The site on this DUF4176 domain-containing protein from Listeria poses a problem of mixed chemistry. Leucine and isoleucine side chains lie on its strands, while the neighbouring loops present amides, charges, a tyrosine and exposed backbone. A binder, here a nanobody, has to cover nonpolar surface while making up for the water it strips from polar groups. All structures and binding effects described here are computed rather than measured, and they may be mistaken.

Target sequence: MNEQLNSTRINKTYLPLGSVVLLKNGQKELMIYGRKQRDTNTNEIYDYSGCLHPEGYIGKEYIIVFNHESIEKVIFEGYKNDNDKKWIEIMNKNLGNN

Starting nanobody, numbered sequentially along the chain: EVQLVESGGGLVQPGRSLTLSCAASGFPVLVTEMGWYRQAPGKQRELVAAIEFLKTTYADSVKGRFTISRDNAKNSIYLQMNSLRPEDTALYYCARLEEGDSGYTADVWGQGTQVTVSS

Computed backbone of the complex, before any changes:
């Protein structure tokens, strides 16, 4: 019972940091600079935080948090290596521990 | 569901100020072009102001008097209208814009909020 709850229900695929995406109903490209991010206004955890591409991070009032389901298109998939894979495993493990 | 809801219209005397608000739902305003239009009786709807991230654009008739702004936390845009004139009397609409070959076109509209400038 615990093994089933811990191992499979919260196994998200995360895009790499540096990925550039377009949101559903969005017109501007976003670069992903954070994953598993808490929105300070709602206290909800989101899959991603993004800033506008190419402007970059220019202040907390110019970022957007969003979930993977809000992505319409992946324009560019960022850098992936073994460290990124390990970090994704950590993020998925903590989603299941609540 | 994409939706725009305007508020803040009313009856004001010439020379006074008014702030219109537009709350958006279903999409984040930060990553879209947004604008305010107005339609006076018997006239065609005209673009008053547009905002695209940090860039703002204004109709010549309102430059220096009106300011468009955005509050990302509230997913809203605003139109600050100063030094109002009787010719500013109109139904004001919030819109989501797309830039085309010949300028802006709107694909989502709010219901409008009436501004009446009169003695």
């Amino acid at each position: 019972m615990n093994e089933q709850l811990n191992s499979t229900r919260i196994n998200k695929t995360y895009l790499p940091l540096g990925s550039v995406v377009l949101l559903k109903n969005g017109q501007k490209e976003l670069m992903i600079y954070g994953r598993k991010q808490r929105d300070t206004n709602t206290n909800e955890i989101y899959d991603y935080s993004g800033c506008l591409h190419p402007e970059g991070y220019i202040g907390k009032e110019y970022i957007i948090v969003f979930n993977h389901e809000s992505i319409e298109k992946v324009i560019f998939e960022g850098y992936k290596n073994d460290n990124d894979k390990k970090w994704i495993e950590i993020m998925n493990k903590n989603l299941g521990n609540n | 569901e994409v939706q725009l809801v305007e508020s803040g219209g009313g009856l004001v005397q010439p020379g006074r100020s008014l702030t219109l608000s537009c709350a958006a739902s279903g999409f984040p305003v930060l990553v879209t072009e947004m604008g305010w239009y107005r339609q006076a009786p018997g006239k065609q709807r005209e673009l008053v102001a547009a905002i695209e991230f940090l860039k703002t654009t204004y109709a010549d008739s309102v430059k220096g008097r009106f300011t468009i702004s955005r509050d990302n936390a509230k997913n809203s845009i605003y139109l600050q209208m100063n030094s109002l004139r009787p010719e500013d009397t109109a139904l004001y609409y919030c819109a989501r814009l797309e830039e085309g070959d010949s300028g802006y076109t709107a694909d989502v509209w709010g219901q409008g909020t009436q501004v009446t400038v009169s003695s």

At the outset, the nanobody's CDR1 lays Phe27 on target Asn25, Pro28 on target Ile64, and Leu30 on target Leu52, Tyr62 and Ile63. Its Val31 forms backbone-to-backbone hydrogen bonds with target Gln27 and Lys28. CDR2 contributes packing through Phe53 and Leu54, along with a salt bridge from Glu52 to target Lys28. CDR3 reaches target Gln27 through the backbone of Leu97.

Under L54E+R96Q, the interface is predicted to become neither stronger nor weaker. Glu54 hydrogen-bonds to target Tyr62 where leucine packed against it, and Gln96 in CDR3 bonds to the backbone of target Asn25, a residue the arginine only grazed. Among other shifts, framework Asn72 loses its bond to the backbone of target Ile63. Gains and losses seem to cancel, and the starting design is kept.

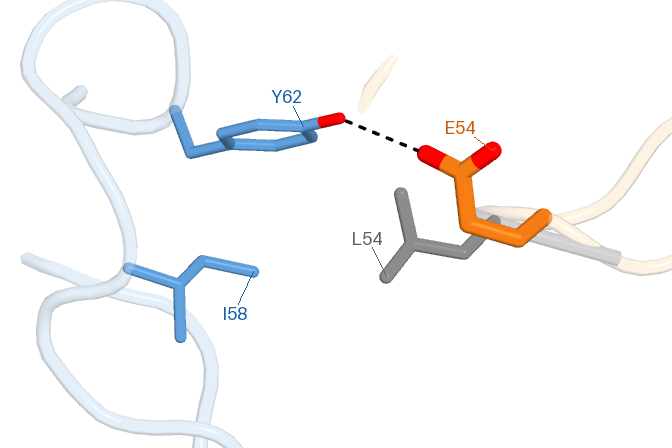
L54E beside target Ile58 and Tyr62, with the old side chain in gray, the new one in orange and target residues in blue. Each close-up shows one of several predicted models, with close polar atoms joined by dashes; the text follows the consensus of the predictions, so the two can differ.

Under V31Y+R96K+L97D, predicted affinity goes down. Binder Val31 sat against target Lys28 and Leu30, where a tyrosine may be too large. However, the variant has no reliable modelled placement, and the two CDR3 mutations could share the blame.

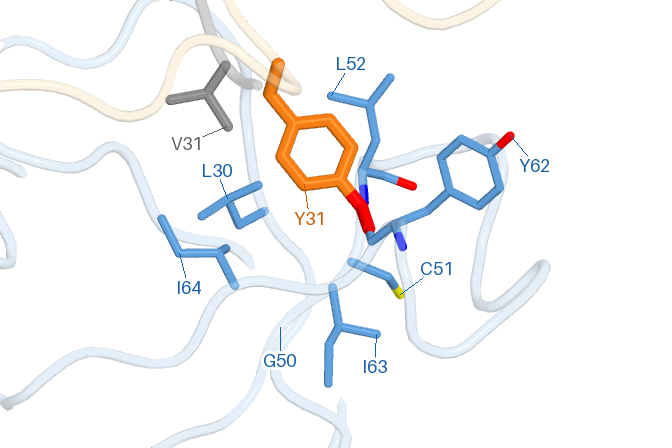
V31Y among target residues including Leu30, Leu52, Tyr62 and Ile64.

With V31T+F53I+L54I, modelled binding weakens. Threonine brings a hydroxyl into valine's nonpolar contact, while beta-branched isoleucines replace two CDR2 residues that rested on target Tyr62. Either change could be costly, but the complex is too uncertain to show new contacts.

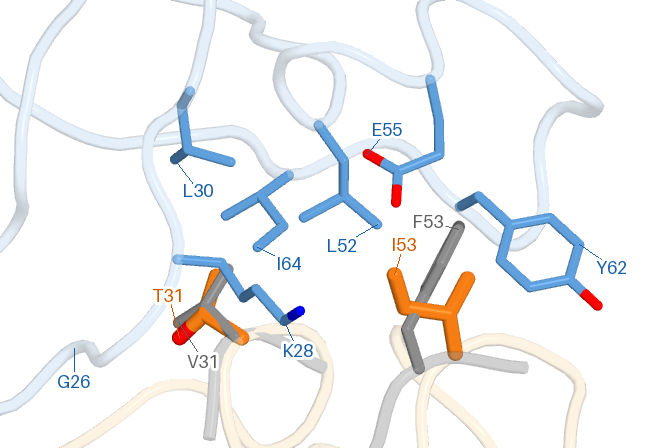
V31T and F53I near target Lys28, Leu30, Leu52 and Tyr62.

The T32N variant is predicted to be a stronger binder than the starting design. Threonine simply leaned on target Gln27; asparagine keeps that contact and adds a hydrogen bond to the backbone of target Asn25. Its amide reaches farther than a threonine hydroxyl, which probably explains the gain. This becomes the best design so far.

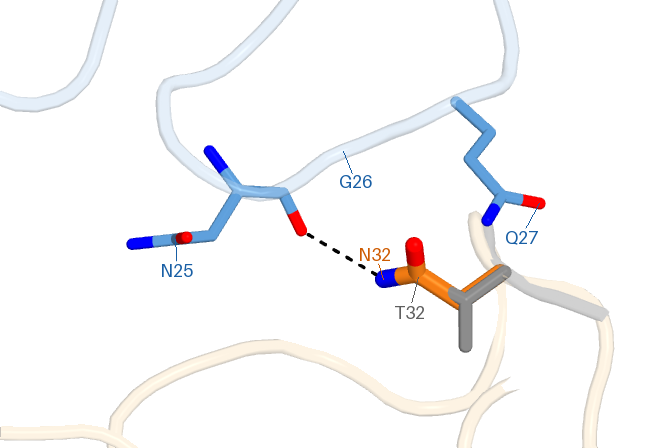
T32N beside target Asn25, Gly26 and Gln27.

Under P28F+E33I, the interface is expected to become stronger. Phe28 covers target Leu23 as well as the Ile64 that proline touched, and binder Leu30 and Val31 now also meet that isoleucine. Ile33 only brushes target Gln27, without the backbone hydrogen bond that Glu33 made. Better burial of the nonpolar strands is the likely benefit, though the mutations are not separated. Both are carried forward.

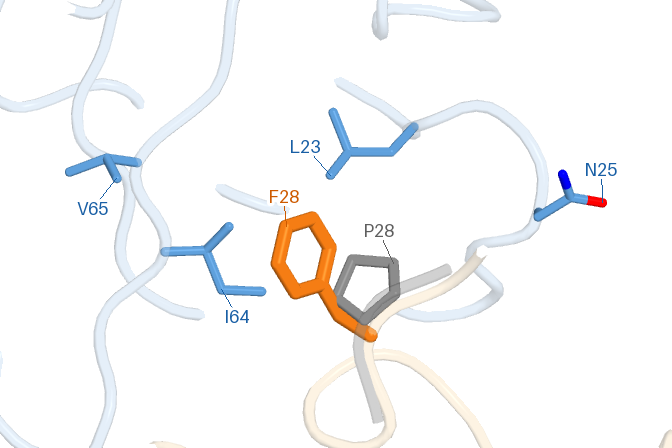
P28F with target Leu23, Asn25, Ile64 and Val65.

Under F28Y+V31Y+L54G, computed affinity drops sharply, and no dependable structure emerges. Both tyrosines put hydroxyls at positions that contacted target Ile64, and glycine removes the side chain that lay on target Tyr62. Crowding at binder position 31 is again a suspect, but only one of several.

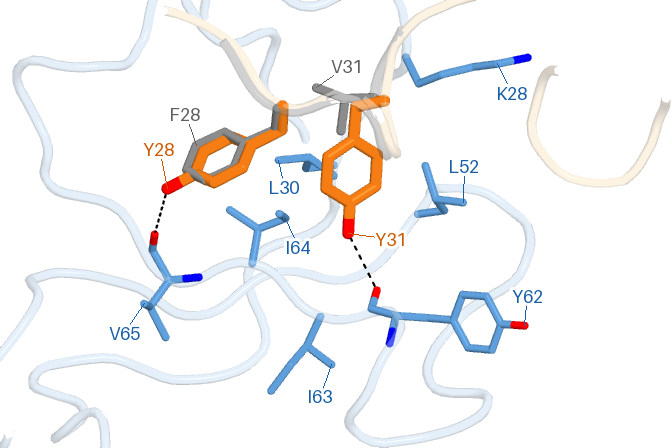
V31Y and F28Y near target Lys28, Leu30, Leu52 and Ile64.

With N32F+F53W, predicted binding weakens greatly. Phe32 lies along target Asn25, Gly26 and Gln27 but cannot replace asparagine's hydrogen bonds, which in the best design so far reach both Asn25 and Gln27. Trp53 keeps target Leu52 and gains Lys28, while giving up Glu55, Ile58 and Tyr62. The salt bridge from binder Glu52 also goes. The larger rings apparently do not repay what they displace.

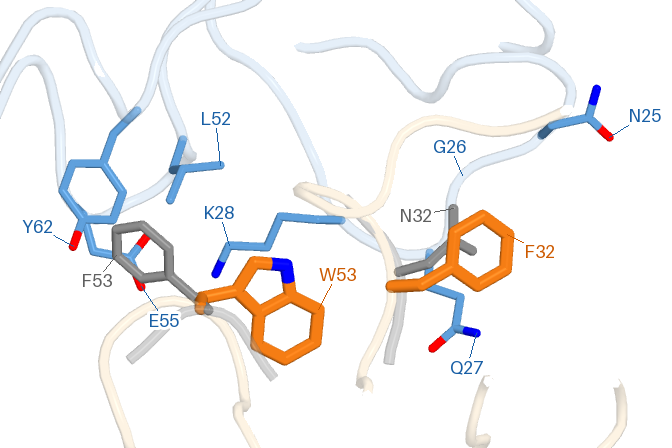
F53W and N32F with target Asn25, Gln27, Lys28 and Leu52.

The L30R+V31L+E99Q variant is modelled as a much weaker binder than the best design so far, with no trustworthy docking arrangement. Binder Leu30 was nestled against target Leu52, Tyr62 and Ile64, where an arginine would probably be expensive to desolvate. Binder Glu99 had no steady contact to lose, and the effect of Leu31 cannot be read separately.

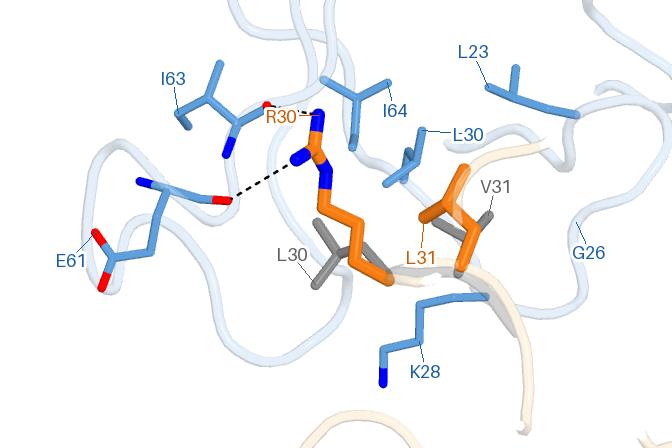
V31L and L30R near target Leu23, Leu30, Glu61 and Ile64.

Under N32E+I33Y, the computed interface becomes far weaker. Glutamate cannot donate hydrogen bonds as the Asn32 amide does, and tyrosine adds bulk where Ile33 hardly met target Gln27. The lost donor is a plausible cause, though the variant cannot be placed well enough to check.

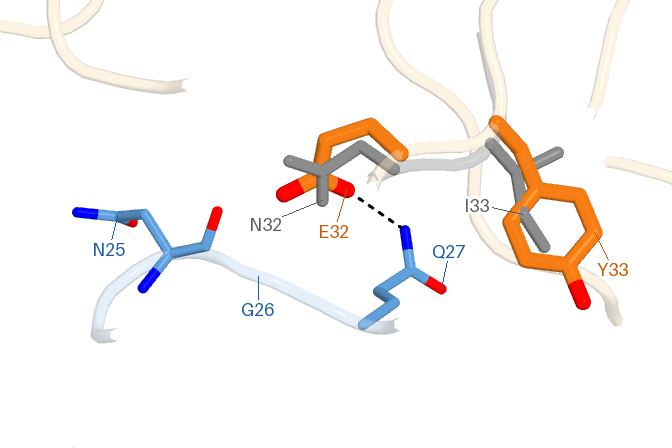
N32E and I33Y beside target Asn25, Gly26 and Gln27.

Under V31L+F53V+L54K, predicted affinity goes up. Leu31 retains valine's backbone bonds and its packing on target Lys28, Leu30 and Ile64, and extends to target Leu23. Val53 holds target Leu52 and Tyr62, trading Glu55 and Ile58 for Lys28. Lys54 still rests on target Tyr62, while binder Glu52 loses its salt bridge. Fuller packing at position 31 may drive the gain, but no variant isolates it. All three mutations are kept.

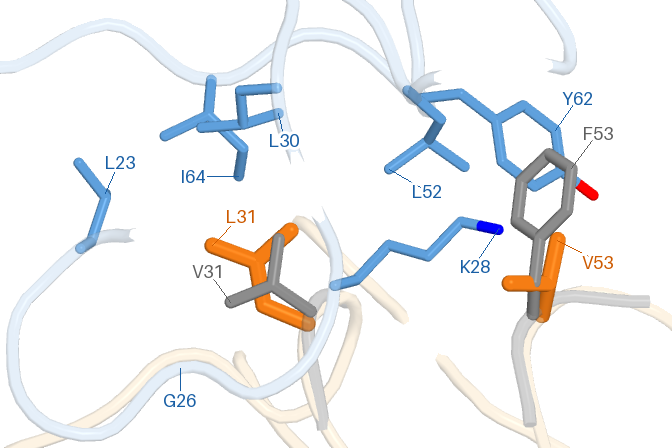
V31L and F53V with target Leu23, Lys28, Leu30, Leu52 and Ile64.

With E98S, modelled binding holds steady. Glutamate and serine alike only skim target Gln27, so this CDR3 side chain seems to contribute little. The mutation is not retained.

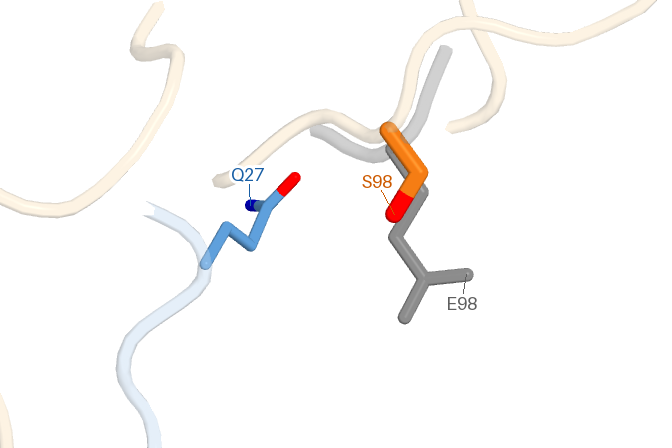
E98S beside target Gln27.

The F28P+N32V variant is expected to bind far more weakly than the best design so far. Proline gives up target Leu23 and scarcely reaches Ile64, while valine touches target Gln27 without either of asparagine's hydrogen bonds. Binder Phe27 also leaves target Asn25. A new bond from the binder's Ile33 backbone to target Gln27 appears too little to offset these nonpolar and polar losses together.

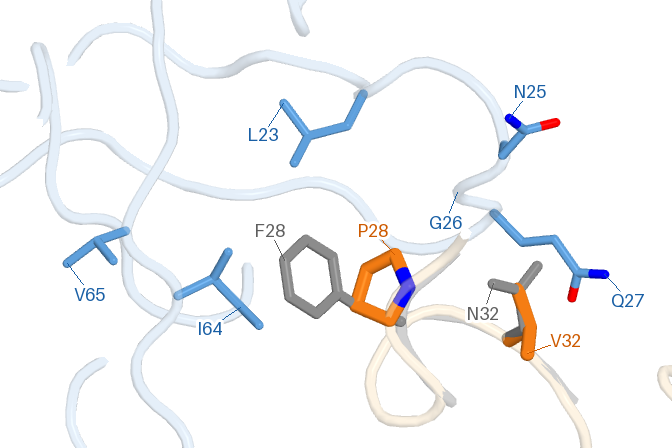
N32V and F28P near target Leu23, Asn25, Gln27 and Ile64.

Under L31W, the predicted interface becomes much weaker, and the nanobody has no well-defined position. Leucine fitted among target Leu23, Lys28, Leu30 and Ile64 while its backbone paired with the target loop. An indole probably cannot fit without disturbing that pairing, which would also agree with both Tyr31 variants.

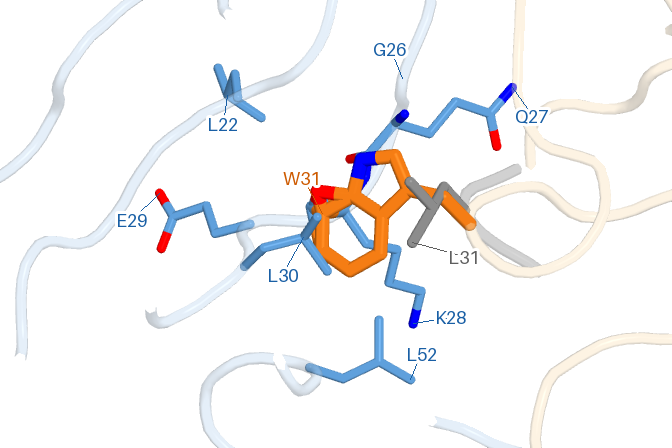
L31W among target residues including Gln27, Lys28, Leu30 and Leu52.

Under N32V+V53L, computed affinity falls. Val32 again forfeits the amide's hydrogen bonds, and the binder's Ile33 backbone again picks up target Gln27. Leu53 exchanges target Lys28 for Glu55. Packing also thins nearby, as binder Leu30 loses target Leu52 and binder Leu31 loses target Lys28, suggesting that CDR1 sits less snugly.

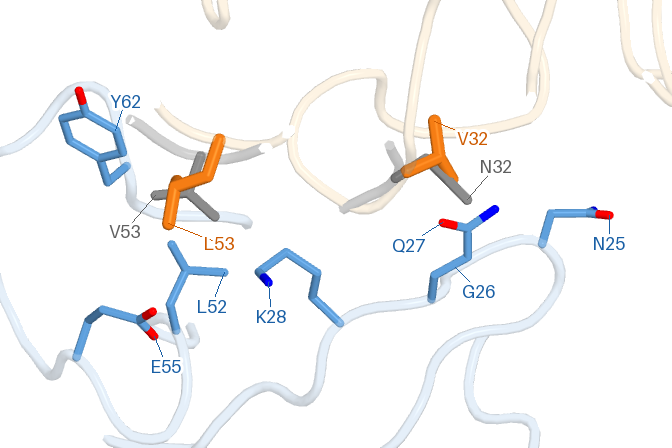
V53L and N32V with target Gln27, Lys28, Leu52, Glu55 and Tyr62.

With I33N+E52W, predicted binding improves. Glu52 no longer had a steady partner, whereas Trp52 lies against target Gln27 and Lys28, whose methylene groups offer a surface suited to a broad ring. Position 33 makes only glancing contact with target Gln27 before and after. The contacts therefore point to the tryptophan, although it is not tested alone. Both mutations join the best design so far.

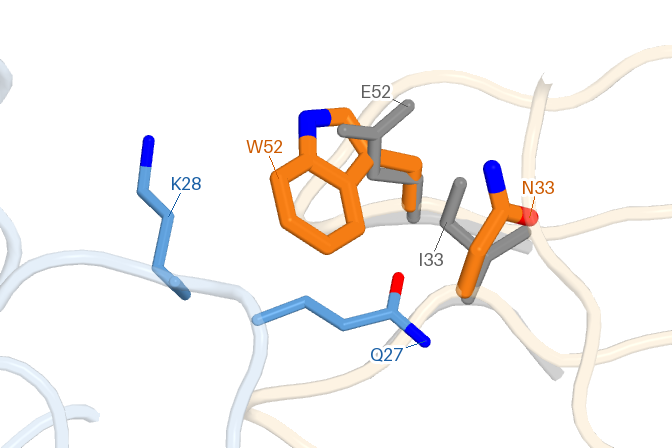
E52W and I33N beside target Gln27 and Lys28.

The F27Y+F28Y+L30Q variant is computed to be a much weaker binder. Tyr27 stays on target Asn25, and Tyr28 touches target Leu23 and Ile64, where Phe28 by now touches only the latter. Gln30, however, keeps target Ile64 but loses Leu52 and Tyr62. New hydrogen bonds, including one from framework Arg70 to target Tyr62, do not compensate. As with arginine, a polar side chain at binder position 30 is the likeliest problem.

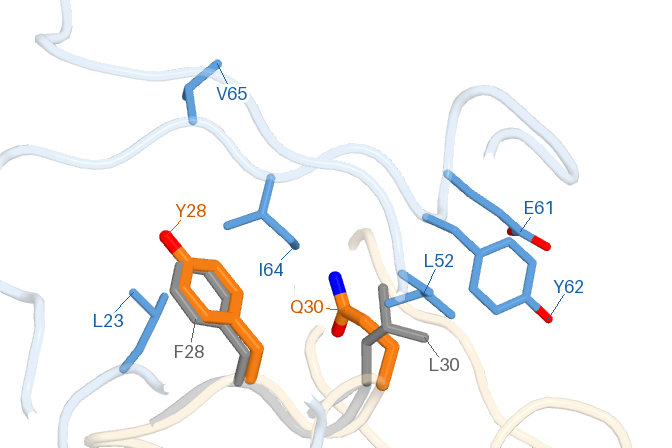
L30Q and F28Y near target Leu23, Leu52, Tyr62 and Ile64.

Under N32L, the interface is predicted to weaken. Leucine lies against target Gly26 and Gln27 but loses the hydrogen bonds to Asn25 and Gln27. Binder Leu31 also slips off target Ile64, and the binder's Leu97 backbone releases target Gln27. Since leucine is close to asparagine in shape, this single mutation argues that the amide itself matters.

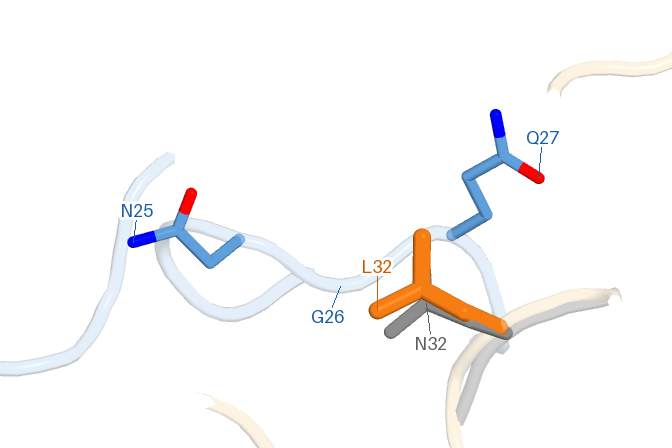
N32L beside target Asn25, Gly26 and Gln27.

The best design overall carries P28F+V31L+T32N+E33N+E52W+F53V+L54K. It is predicted to bind far better than the starting nanobody, through a confidently modelled interface.

Final sequence: EVQLVESGGGLVQPGRSLTLSCAASGFFVLLNNMGWYRQAPGKQRELVAAIWVKKTTYADSVKGRFTISRDNAKNSIYLQMNSLRPEDTALYYCARLEEGDSGYTADVWGQGTQVTVSS

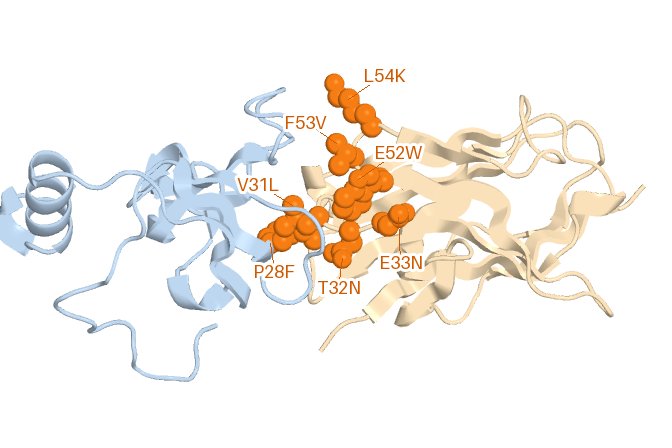
The whole final complex, with the target in pale blue, the nanobody in pale orange and side chains that differ from the start as orange spheres.

The predictions favor a binder whose CDR1 serves both kinds of chemistry at this site. Binder Phe28, Leu30 and Leu31 together cover the surface formed by target Leu23, Leu30, Leu52, Tyr62 and Ile64, with binder Phe27 resting on target Asn25. The backbone at position 31 pairs with target Gln27 and Lys28, and an asparagine at 32 hydrogen-bonds to the same loop. That asparagine is the best-supported choice, since single mutations place it above both threonine and leucine.

In CDR2, the favored combination is a broad aromatic at 52 against target Gln27 and Lys28, a compact nonpolar residue at 53 on target Leu52, and a side chain at 54 long enough to lie on target Tyr62, although each was introduced alongside other mutations. The original salt bridge appears dispensable. The predictions argue against polar or charged residues at binder position 30, large aromatics at 31, and replacements at 32 that give up the amide's hydrogen bonds.